# Designing an antibody against a DUF4288 protein

One glutamine on a target helix meets three consecutive residues of an antibody light chain, through both packing and hydrogen bonds. The target is a DUF4288 domain-containing protein from Gammaproteobacteria, and the binder is an antibody Fv. All structures and binding outcomes here are computational estimates, and none has been measured.

Target: MSNLMAVLLNGIAQLEYDRHDDLPIFHVAYLRKMDKKMDGGITLGDEKIDNPDKDQRAKFVAATLYAAMKDDNLSLSQACTTWLAENLPELKQVKFNDTEGEVEIDLVFDEDYIKQQTVNFPGIDLNK

Starting binder: VH: EVQLVQSGAEVKKPGESLRISCKGSGYISSFNRISWVRQMPGKGLEWMGRINLSSSSTNYSPSFQGHVTLSADKSISTAYLQWSSLKASDTAIYYCARLSNLNISGFDSWGQGTLVTVSS VL: DIQMTQSPSSLSASVGDRVTITCRASQSIFYALNWYQQKPGKAPKLLIYAAKRLQSGVPSRFSGRLSGTDFTLTISSLQPEDFATYYCQQNGNTPWTFGQGTKVEIK

Predicted structure:
């Protein structure tokens, strides 16, 4: 059984999270700070939400993850990935598909991530 | 594996312009984010900035913002580092380095370095 | 800007010794810390990425650990080819920054 959760951008894995790894105490504290900040309310799209539930938080964290990846903010990307994996234990994949300034976010609970291996043969692309 | 080949050593005078290059070969699909790293004589490594070859988007370290220009020519898989007016303090070895695609971490390929000597 | 404070600046050790090098980040960088080896006249070589993950082709005597904002590189049994300068580097937030380096000299 794979305990890997993956974050994909347009079908290409960007981050992997292994739930077998112990979560360091300082990262647990970081996730709690993230939740404390969200206790003060979040904005999803144009809507302010004063008391976000777990689903609303997950959507907000996923959107934050997308923005962090686009900004080369790896520490925030890692923190968001960790929050999603730890708060949504059944989450298998976070898929981002962006086209022409639009992004579609798909949280996949029912299909395991299959780890990709890139084979570096000149002129051969195994994803074709 | 990506291989990064840099242009040759340069000897210049203060006030002159210079452009050095970093050409990628091999596994081209992963040659899309290139950083430049300065190493002054006897000193450590300093990140100068990076360019995304696909979008030409740049991010500069504040220490180098306005002093250097990063550019690229995607058609020949080449990144450039350019000064419009060199200073003696620009004497250093300059490396280009590729950021790994998976897990967005680490410079896993480096050019051989370009020595730039600026003296009057 | 995130400062990386690396220590020691240099050390001397014998072949077979256990060597530990530390870096402290001035703020949280989660896992976003890398370790490089640089030999005189050569480009740096990636050893460890994401604080603790071993780069392909790097001997298993190299390992990385983290605790909060403190990061360590350990060489479990120093070999003659490990004579080099080692750098930590954070890539959690721009500007990406390096520690000042640790020169490892073999007695």
């Amino acid at each position: 059984m794979s305990n890997l959760m993956a974050v994909l951008l347009n079908g290409i894995a960007q981050l992997e999270y292994d739930r077998h790894d112990d979560l360091p105490i300082f990262h647990v504290a970081y996730l709690r700070k993230m939740d404390k900040k969200m206790d003060g309310g979040i904005t999803l799209g144009d809507e302010k939400i004063d008391n976000p539930d777990k689903d609303q938080r997950a959507k907000f964290v996923a959107a934050t993850l997308y923005a962090a990846m686009k900004d080369d903010n790896l520490s925030l990307s890692q923190a968001c990935t960790t929050w999603l994996a730890e708060n949504l234990p059944e989450l298998k994949q976070v898929k981002f598909n962006d086209t022409e300034g639009e992004v579609e976010i798909d949280l996949v609970f029912d299909e395991d991530y299959i780890k990709q291996q890139t084979v570096n043969f000149p002129g051969i692309d195994l994803n074709k | 594996e990506v291989q990064l080949v840099q242009s040759g050593a340069e000897v210049k005078k203060p006030g002159e312009s210079l452009r050095i290059s970093c050409k990628g070969s091999g596994y081209i699909s992963s040659f899309n984010r290139i950083s430049w790293v300065r190493q002054m004589p006897g000193k450590g490594l300093e990140w100068m900035g990076r360019i995304n070859l696909s979008s030409s988007s740049t991010n500069y370290s504040p220490s180098f913002q306005g002093h250097v220009t990063l550019s690229a020519d995607k058609s020949i898989s080449t990144a450039y580092l350019q000064w419009s007016s060199l200073k003696a303090s620009d004497t250093a070895i300059y490396y280009c380095a590729r950021l790994s695609n998976l897990n967005i971490s680490g410079f896993d390929s480096w050019g051989q370095g370009t020595l730039v000597t600026v003296s009057s | 800007d995130i400062q990386m404070t690396q220590s020691p600046s240099s050390l001397s050790a014998s072949v077979g010794d256990r060597v530990t090098i530390t870096c402290r980040a001035s703020q949280s960088i989660f896992y976003a810390l890398n370790w490089y080896q640089q030999k005189p006249g050569k480009a740096p070589k990636l050893l460890i990425y994401a604080a603790k993950r071993l780069q392909s082709g790097v001997p298993s005597r190299f390992s990385g650990r983290l605790s909060g904002t403190d990061f360590t590189l350990t060489i479990s049994s120093l070999q003659p080819e490990d004579f080099a300068t080692y750098y930590c580097q954070q890539n959690g937030n721009t500007p990406w920054t390096f520690g000042q380096g640790t020169k490892v000299e073999i007695k």

Numbering runs sequentially along each chain, without a standard antibody scheme. Binder residues are marked heavy or light, and unmarked residues belong to the target.

The glutamine is Q78, met by light F30, light Y31 and light A32 of CDR-L1. Nearby, CDR-L3 hydrogen-bonds to N73, L74 and S75, while CDR-H3 lies along a target strand. Heavy R33 and heavy R50 form salt bridges with D72, and light R53 forms one with D21.

## Heavy N103L/S105Y

For the binder carrying heavy N103L/S105Y, predicted association is disfavored relative to the starting design. In CDR-H3, leucine keeps the backbone hydrogen bond with Q14 and adds packing on Q14 and M69, but gives up asparagine's bond to the E16 backbone. The tyrosine only grazes K115, and CDR-L1 loses some packing on S75 and Q78. Either edit could be responsible, and neither is kept.

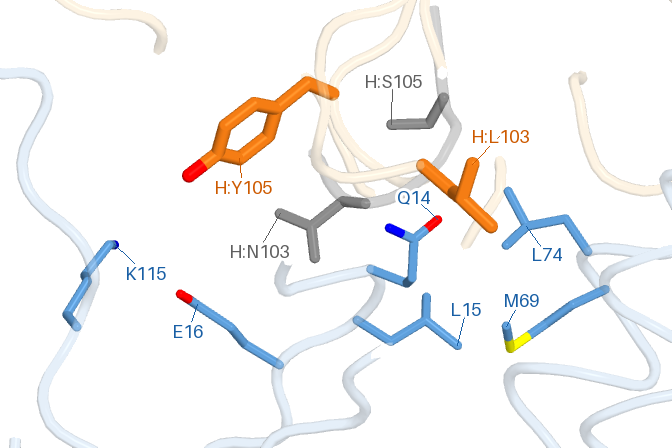
Heavy N103L/S105Y near Q14, M69 and K115, with old side chains in gray, new ones in orange and target residues in blue. Dashes in these pictures mark polar contacts in a single prediction; the text follows the consensus of the predictions, so the two can differ.

## Heavy L102S and light S28E

The heavy L102S/light S28E variant is predicted to bind far less strongly. Heavy L102 rests on A13, whereas serine merely brushes L15 and E16. In CDR-L1, the glutamate loses a faint contact with target Y30. The binder adopts a different pose, plausibly for want of a hydrophobic anchor, though the edits are not separated. Both are dropped.

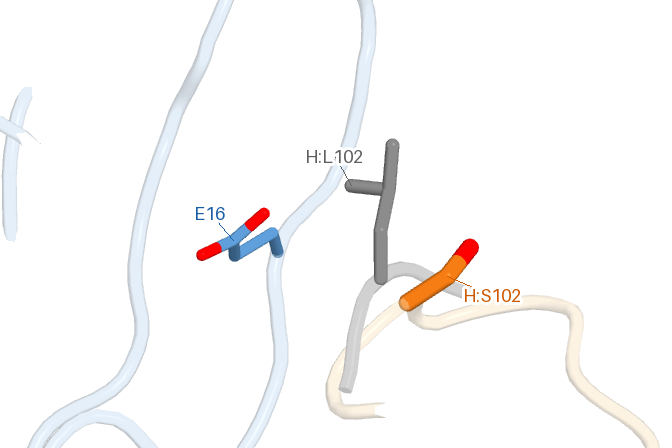
Heavy L102S beside E16, with the old binder laid onto the new pose.

## Heavy I104S

With heavy I104S, the modelled binder appears to hold the target more tightly. The isoleucine only skims Q14 and L74, and serine still skims L74. The gains come elsewhere: heavy L102 packs on E16, and light Y31 hydrogen-bonds to H27. Removing underused bulk from CDR-H3 may let its neighbors settle. This becomes the best design so far.

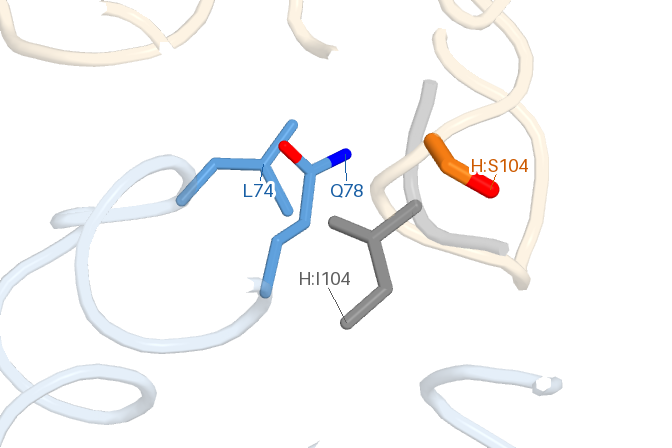
Heavy I104S near L74 and Q78, with the old binder laid onto the new pose.

## Heavy L99G/N103L

Compared with the best design so far, the binder carrying heavy L99G/N103L shows a gain in predicted affinity. Heavy position 99 makes no steady contact before or after. Heavy L103 again keeps the Q14 backbone bond and packs on Q14 and M69, whose nonpolar side chain suits leucine. Heavy N101 also comes to rest on I12.

Glycine may help the loop adjust, but the credit cannot be divided. Notice that heavy N103L fares differently with a different partner edit and background. Both edits are carried forward.

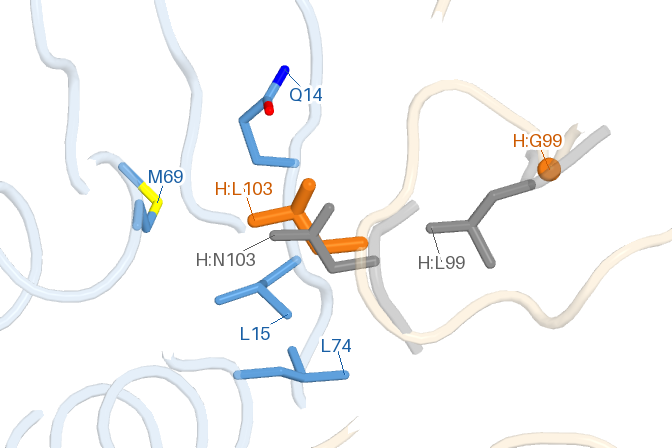
Heavy L99G/N103L with Q14, L15, M69 and L74.

## Heavy L102T and light F30Q

Once heavy L102T/light F30Q is made, the binder is expected to grip far more loosely. Heavy L102 now spans the strand from A13 to E16, and light F30 lies against H27, Y30, S75, Q78, A79 and T82. With both hydrophobic residues turned polar, no reliable pose emerges, so the new contacts cannot be read. The pair is discarded.

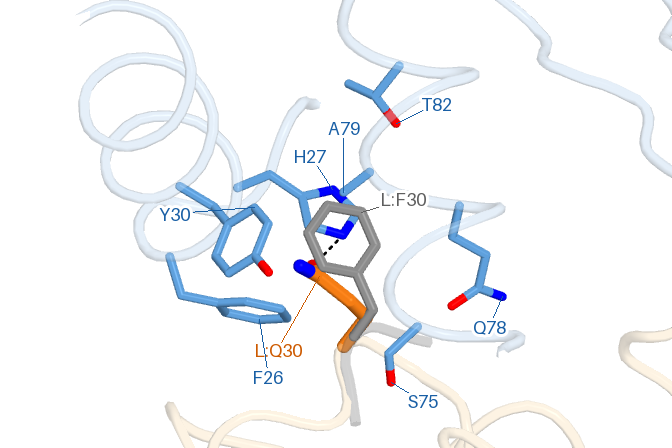
Light F30Q with the target helix residues F26, H27, Y30, S75, Q78, A79 and T82.

## Light R53K

Light R53K leaves the computed stability of the complex about unchanged. In CDR-L2, arginine's salt bridge with D21 fades to a marginal lysine contact, while light K52 gains a hydrogen bond to the D22 backbone. The two changes may offset each other. Arginine stays.

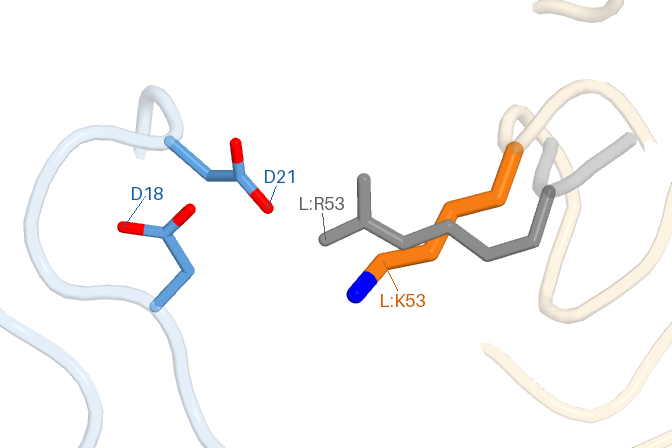
Light R53K near D18 and D21.

## Heavy Y27I/N101D

For the binder carrying heavy Y27I/N101D, predicted association is on par with the best design so far. CDR-H1 loses only glancing contacts with L126 and N127, and aspartate, similar in shape to asparagine, still packs on I12. A salt bridge from heavy R33 to D72 and packing of heavy L103 on L15 bring no net benefit. Neither edit is adopted.

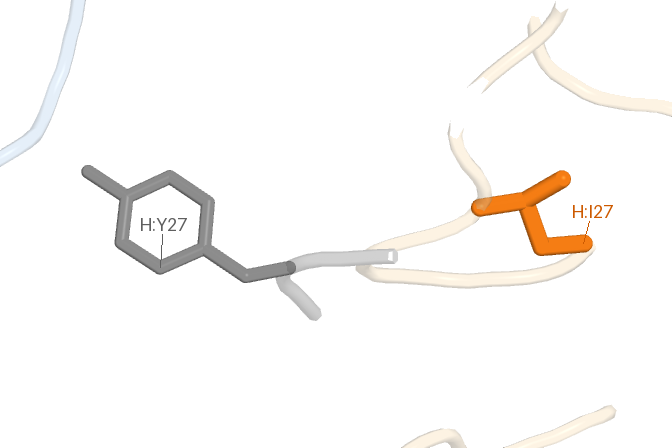
Heavy Y27I, with the old binder laid onto the new pose and no target residue close enough to draw.

## Heavy L53P and light K52S

The heavy L53P/light K52S variant is predicted to bind more strongly. Heavy position 53, in CDR-H2, has no steady target contact as leucine or proline. Light K52S gives up a salt bridge with D21, and light Y31 loses packing on P24, but heavy S104 gains a hydrogen bond to Q78.

The contacts at the edited positions do not explain the gain, so an indirect effect on loop shape is possible. Both edits join the best design so far.

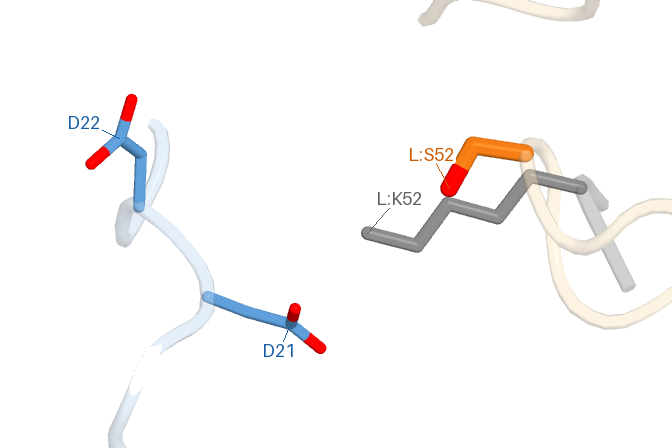
Light K52S near D21 and D22.

## Light R53A/G92S

With light R53A/G92S, the binder appears in the prediction to bind far less tightly. Alanine cannot form the D21 salt bridge, and serine adds a side chain where light G92 makes backbone hydrogen bonds with L74 and S75. No dependable pose is found, and either edit could be the cause. Both are set aside.

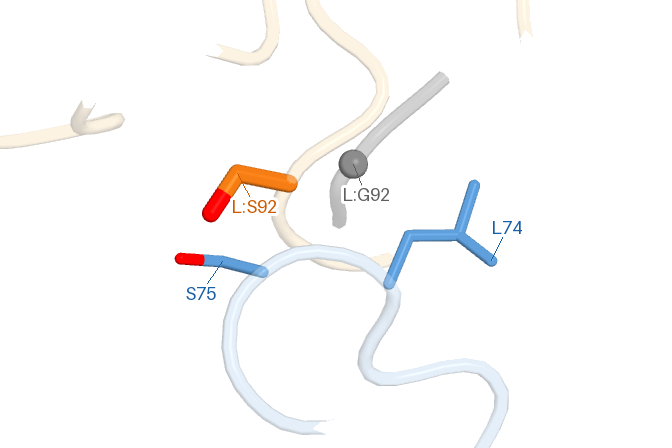
Light G92S beside L74 and S75.

## Light G92R

Compared with the best design so far, the binder carrying light G92R shows a large loss of predicted affinity. Again the pose is unresolved, this time with light R53 intact. Together with the serine variant, this suggests that the close backbone approach to L74 and S75 leaves little room for a side chain, or needs a conformation that favors glycine. Glycine stays.

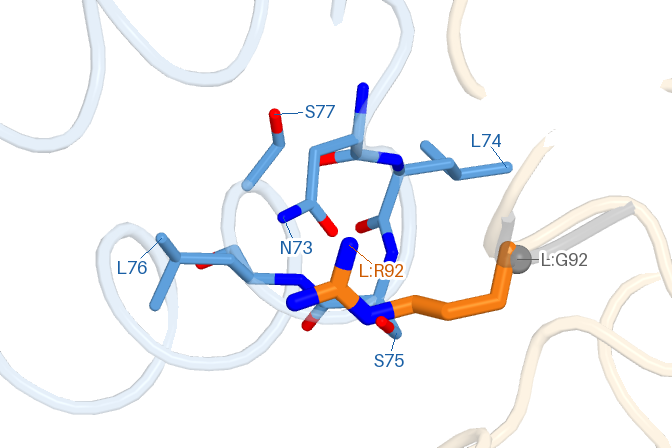
Light G92R beside target residues N73 to S77, with the variant laid onto the earlier design's pose.

## Light F30I

Once light F30I is made, the binder is expected to grip much more loosely. The ring's broad contact across the helices shrinks to packing on F26 and S75. Q78 loses its hydrogen bonds with heavy S104 and the backbones of light Y31 and light A32, and new packing of light T94 on D72 does not compensate. Hydrophobicity alone seems insufficient, and the edit is dropped.

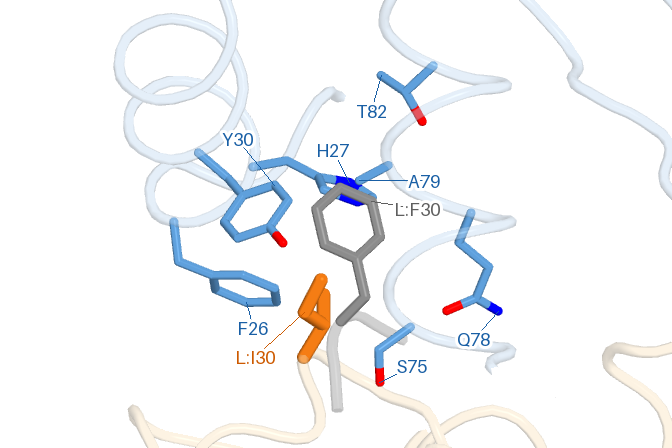
Light F30I among F26, H27, Y30, S75, Q78, A79 and T82.

## Light F30V

Light F30V greatly destabilizes the modelled complex. Valine reaches F26, Y30 and S75 but misses H27, Q78, A79 and T82, and a new hydrogen bond from light S28 to target Y30 does not rescue it. A short, branched side chain apparently cannot cover what a flat ring does. This edit is also dropped.

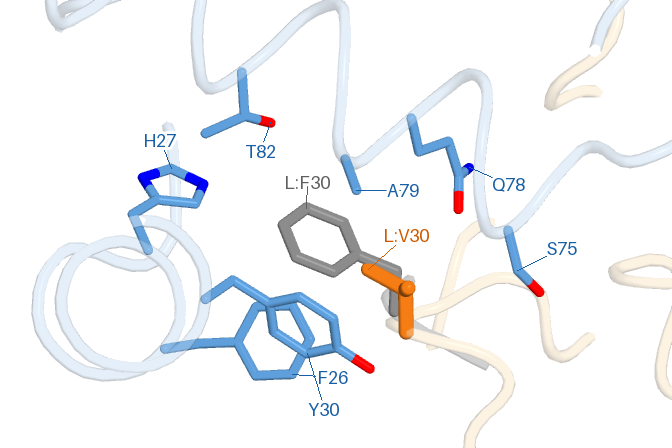
Light F30V with F26, Y30, S75 and neighboring helix residues.

## Light F30Y

For the binder carrying light F30Y, predicted association is disfavored, though less severely than with isoleucine or valine. Tyrosine packs on the same residues as phenylalanine, so the contacts do not explain the loss. Its hydroxyl may crowd the site or be costly to bury. Phenylalanine stays.

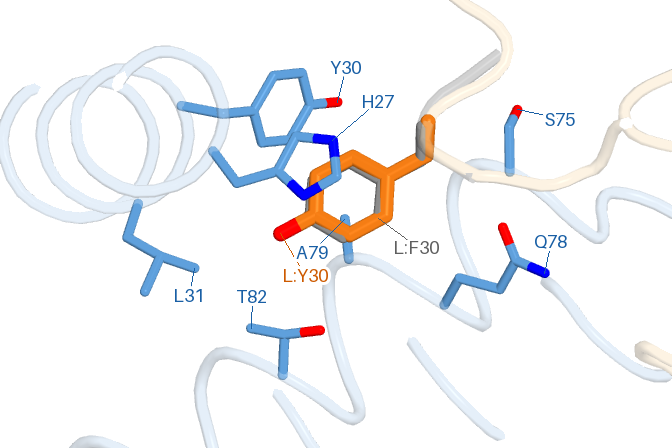
Light F30Y with H27, Y30, L31, S75, Q78, A79 and T82.

## Heavy N101L/L103F

The heavy N101L/L103F variant is predicted to bind far less strongly. Heavy L101 leaves I12 and hardly reaches A13. Heavy F103 packs on Q14, D72 and L74, but loses M69 and the Q14 backbone bond. The bond from heavy S104 to Q78 also goes, although heavy R33 and heavy R50 gain contacts with D72. Added bulk may displace CDR-H3 from the strand. Neither edit is kept.

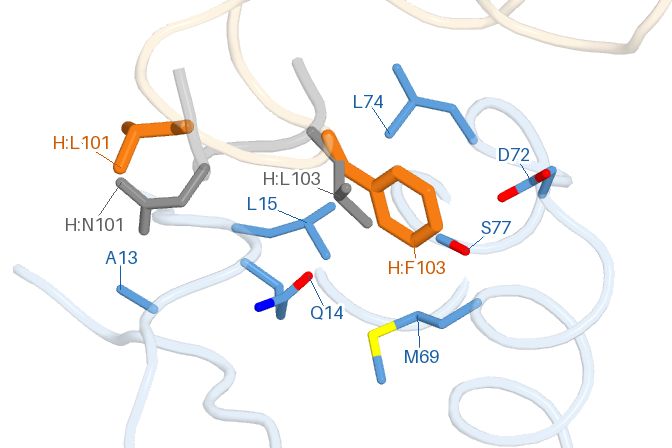
Heavy N101L/L103F near A13, Q14, M69, D72 and L74.

## Heavy L102R/L103V

With heavy L102R/L103V, the modelled binder appears to bind far less tightly. Both new residues pack only on Q14, giving up the wider strand contact, the backbone bond and M69. The pose shifts, and contacts with I12, Q78 and D21 are lost too. Trading two leucines for a charged residue and a shorter one probably unseats the loop. Both edits are discarded.

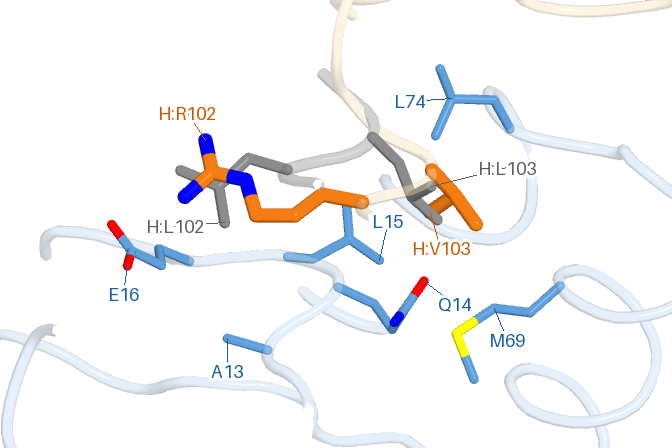
Heavy L102R/L103V beside target residues A13 to E16, M69 and L74.

## The final design

The best design overall carries heavy L53P/L99G/N103L/I104S and light K52S. It is predicted to bind far better than the start, with a confidently modelled interface.

Final binder: VH: EVQLVQSGAEVKKPGESLRISCKGSGYISSFNRISWVRQMPGKGLEWMGRINPSSSSTNYSPSFQGHVTLSADKSISTAYLQWSSLKASDTAIYYCARGSNLLSSGFDSWGQGTLVTVSS VL: DIQMTQSPSSLSASVGDRVTITCRASQSIFYALNWYQQKPGKAPKLLIYAASRLQSGVPSRFSGRLSGTDFTLTISSLQPEDFATYYCQQNGNTPWTFGQGTKVEIK

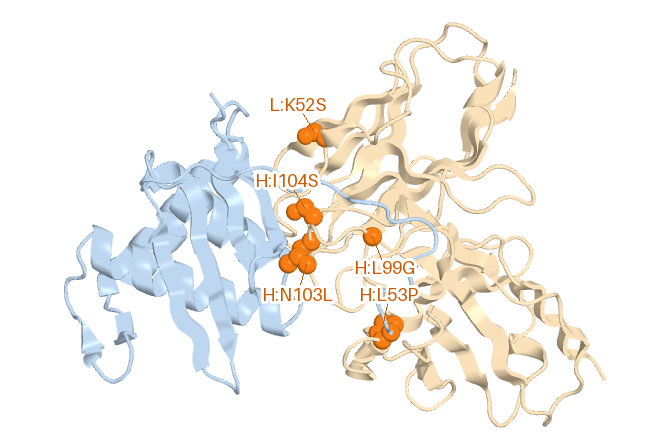
The final complex, with the target in pale blue, the binder in pale orange and side chains that differ from the start as orange spheres.

## What this target wants

On the helices, the predictions favor phenylalanine at light 30 over both branched aliphatic residues and tyrosine. They favor glycine at light 92, its backbone bonded to L74 and S75. Q78 takes hydrogen bonds from the backbones of light Y31 and light A32 and from a small, polar serine at heavy 104.

Along the strand, they favor leucines at heavy 102 and 103, covering A13 to E16 and M69 while preserving the Q14 backbone bond, although this evidence comes from paired edits. Heavy R50 and light R53 supply salt bridges to D72 and D21, and lysine is tolerated at light 53.

The predictions argue against losing the light F30 ring, adding a side chain at light 92, putting polar or charged residues at heavy 102, or reshaping CDR-H3 so that it loses its backbone bond to the strand.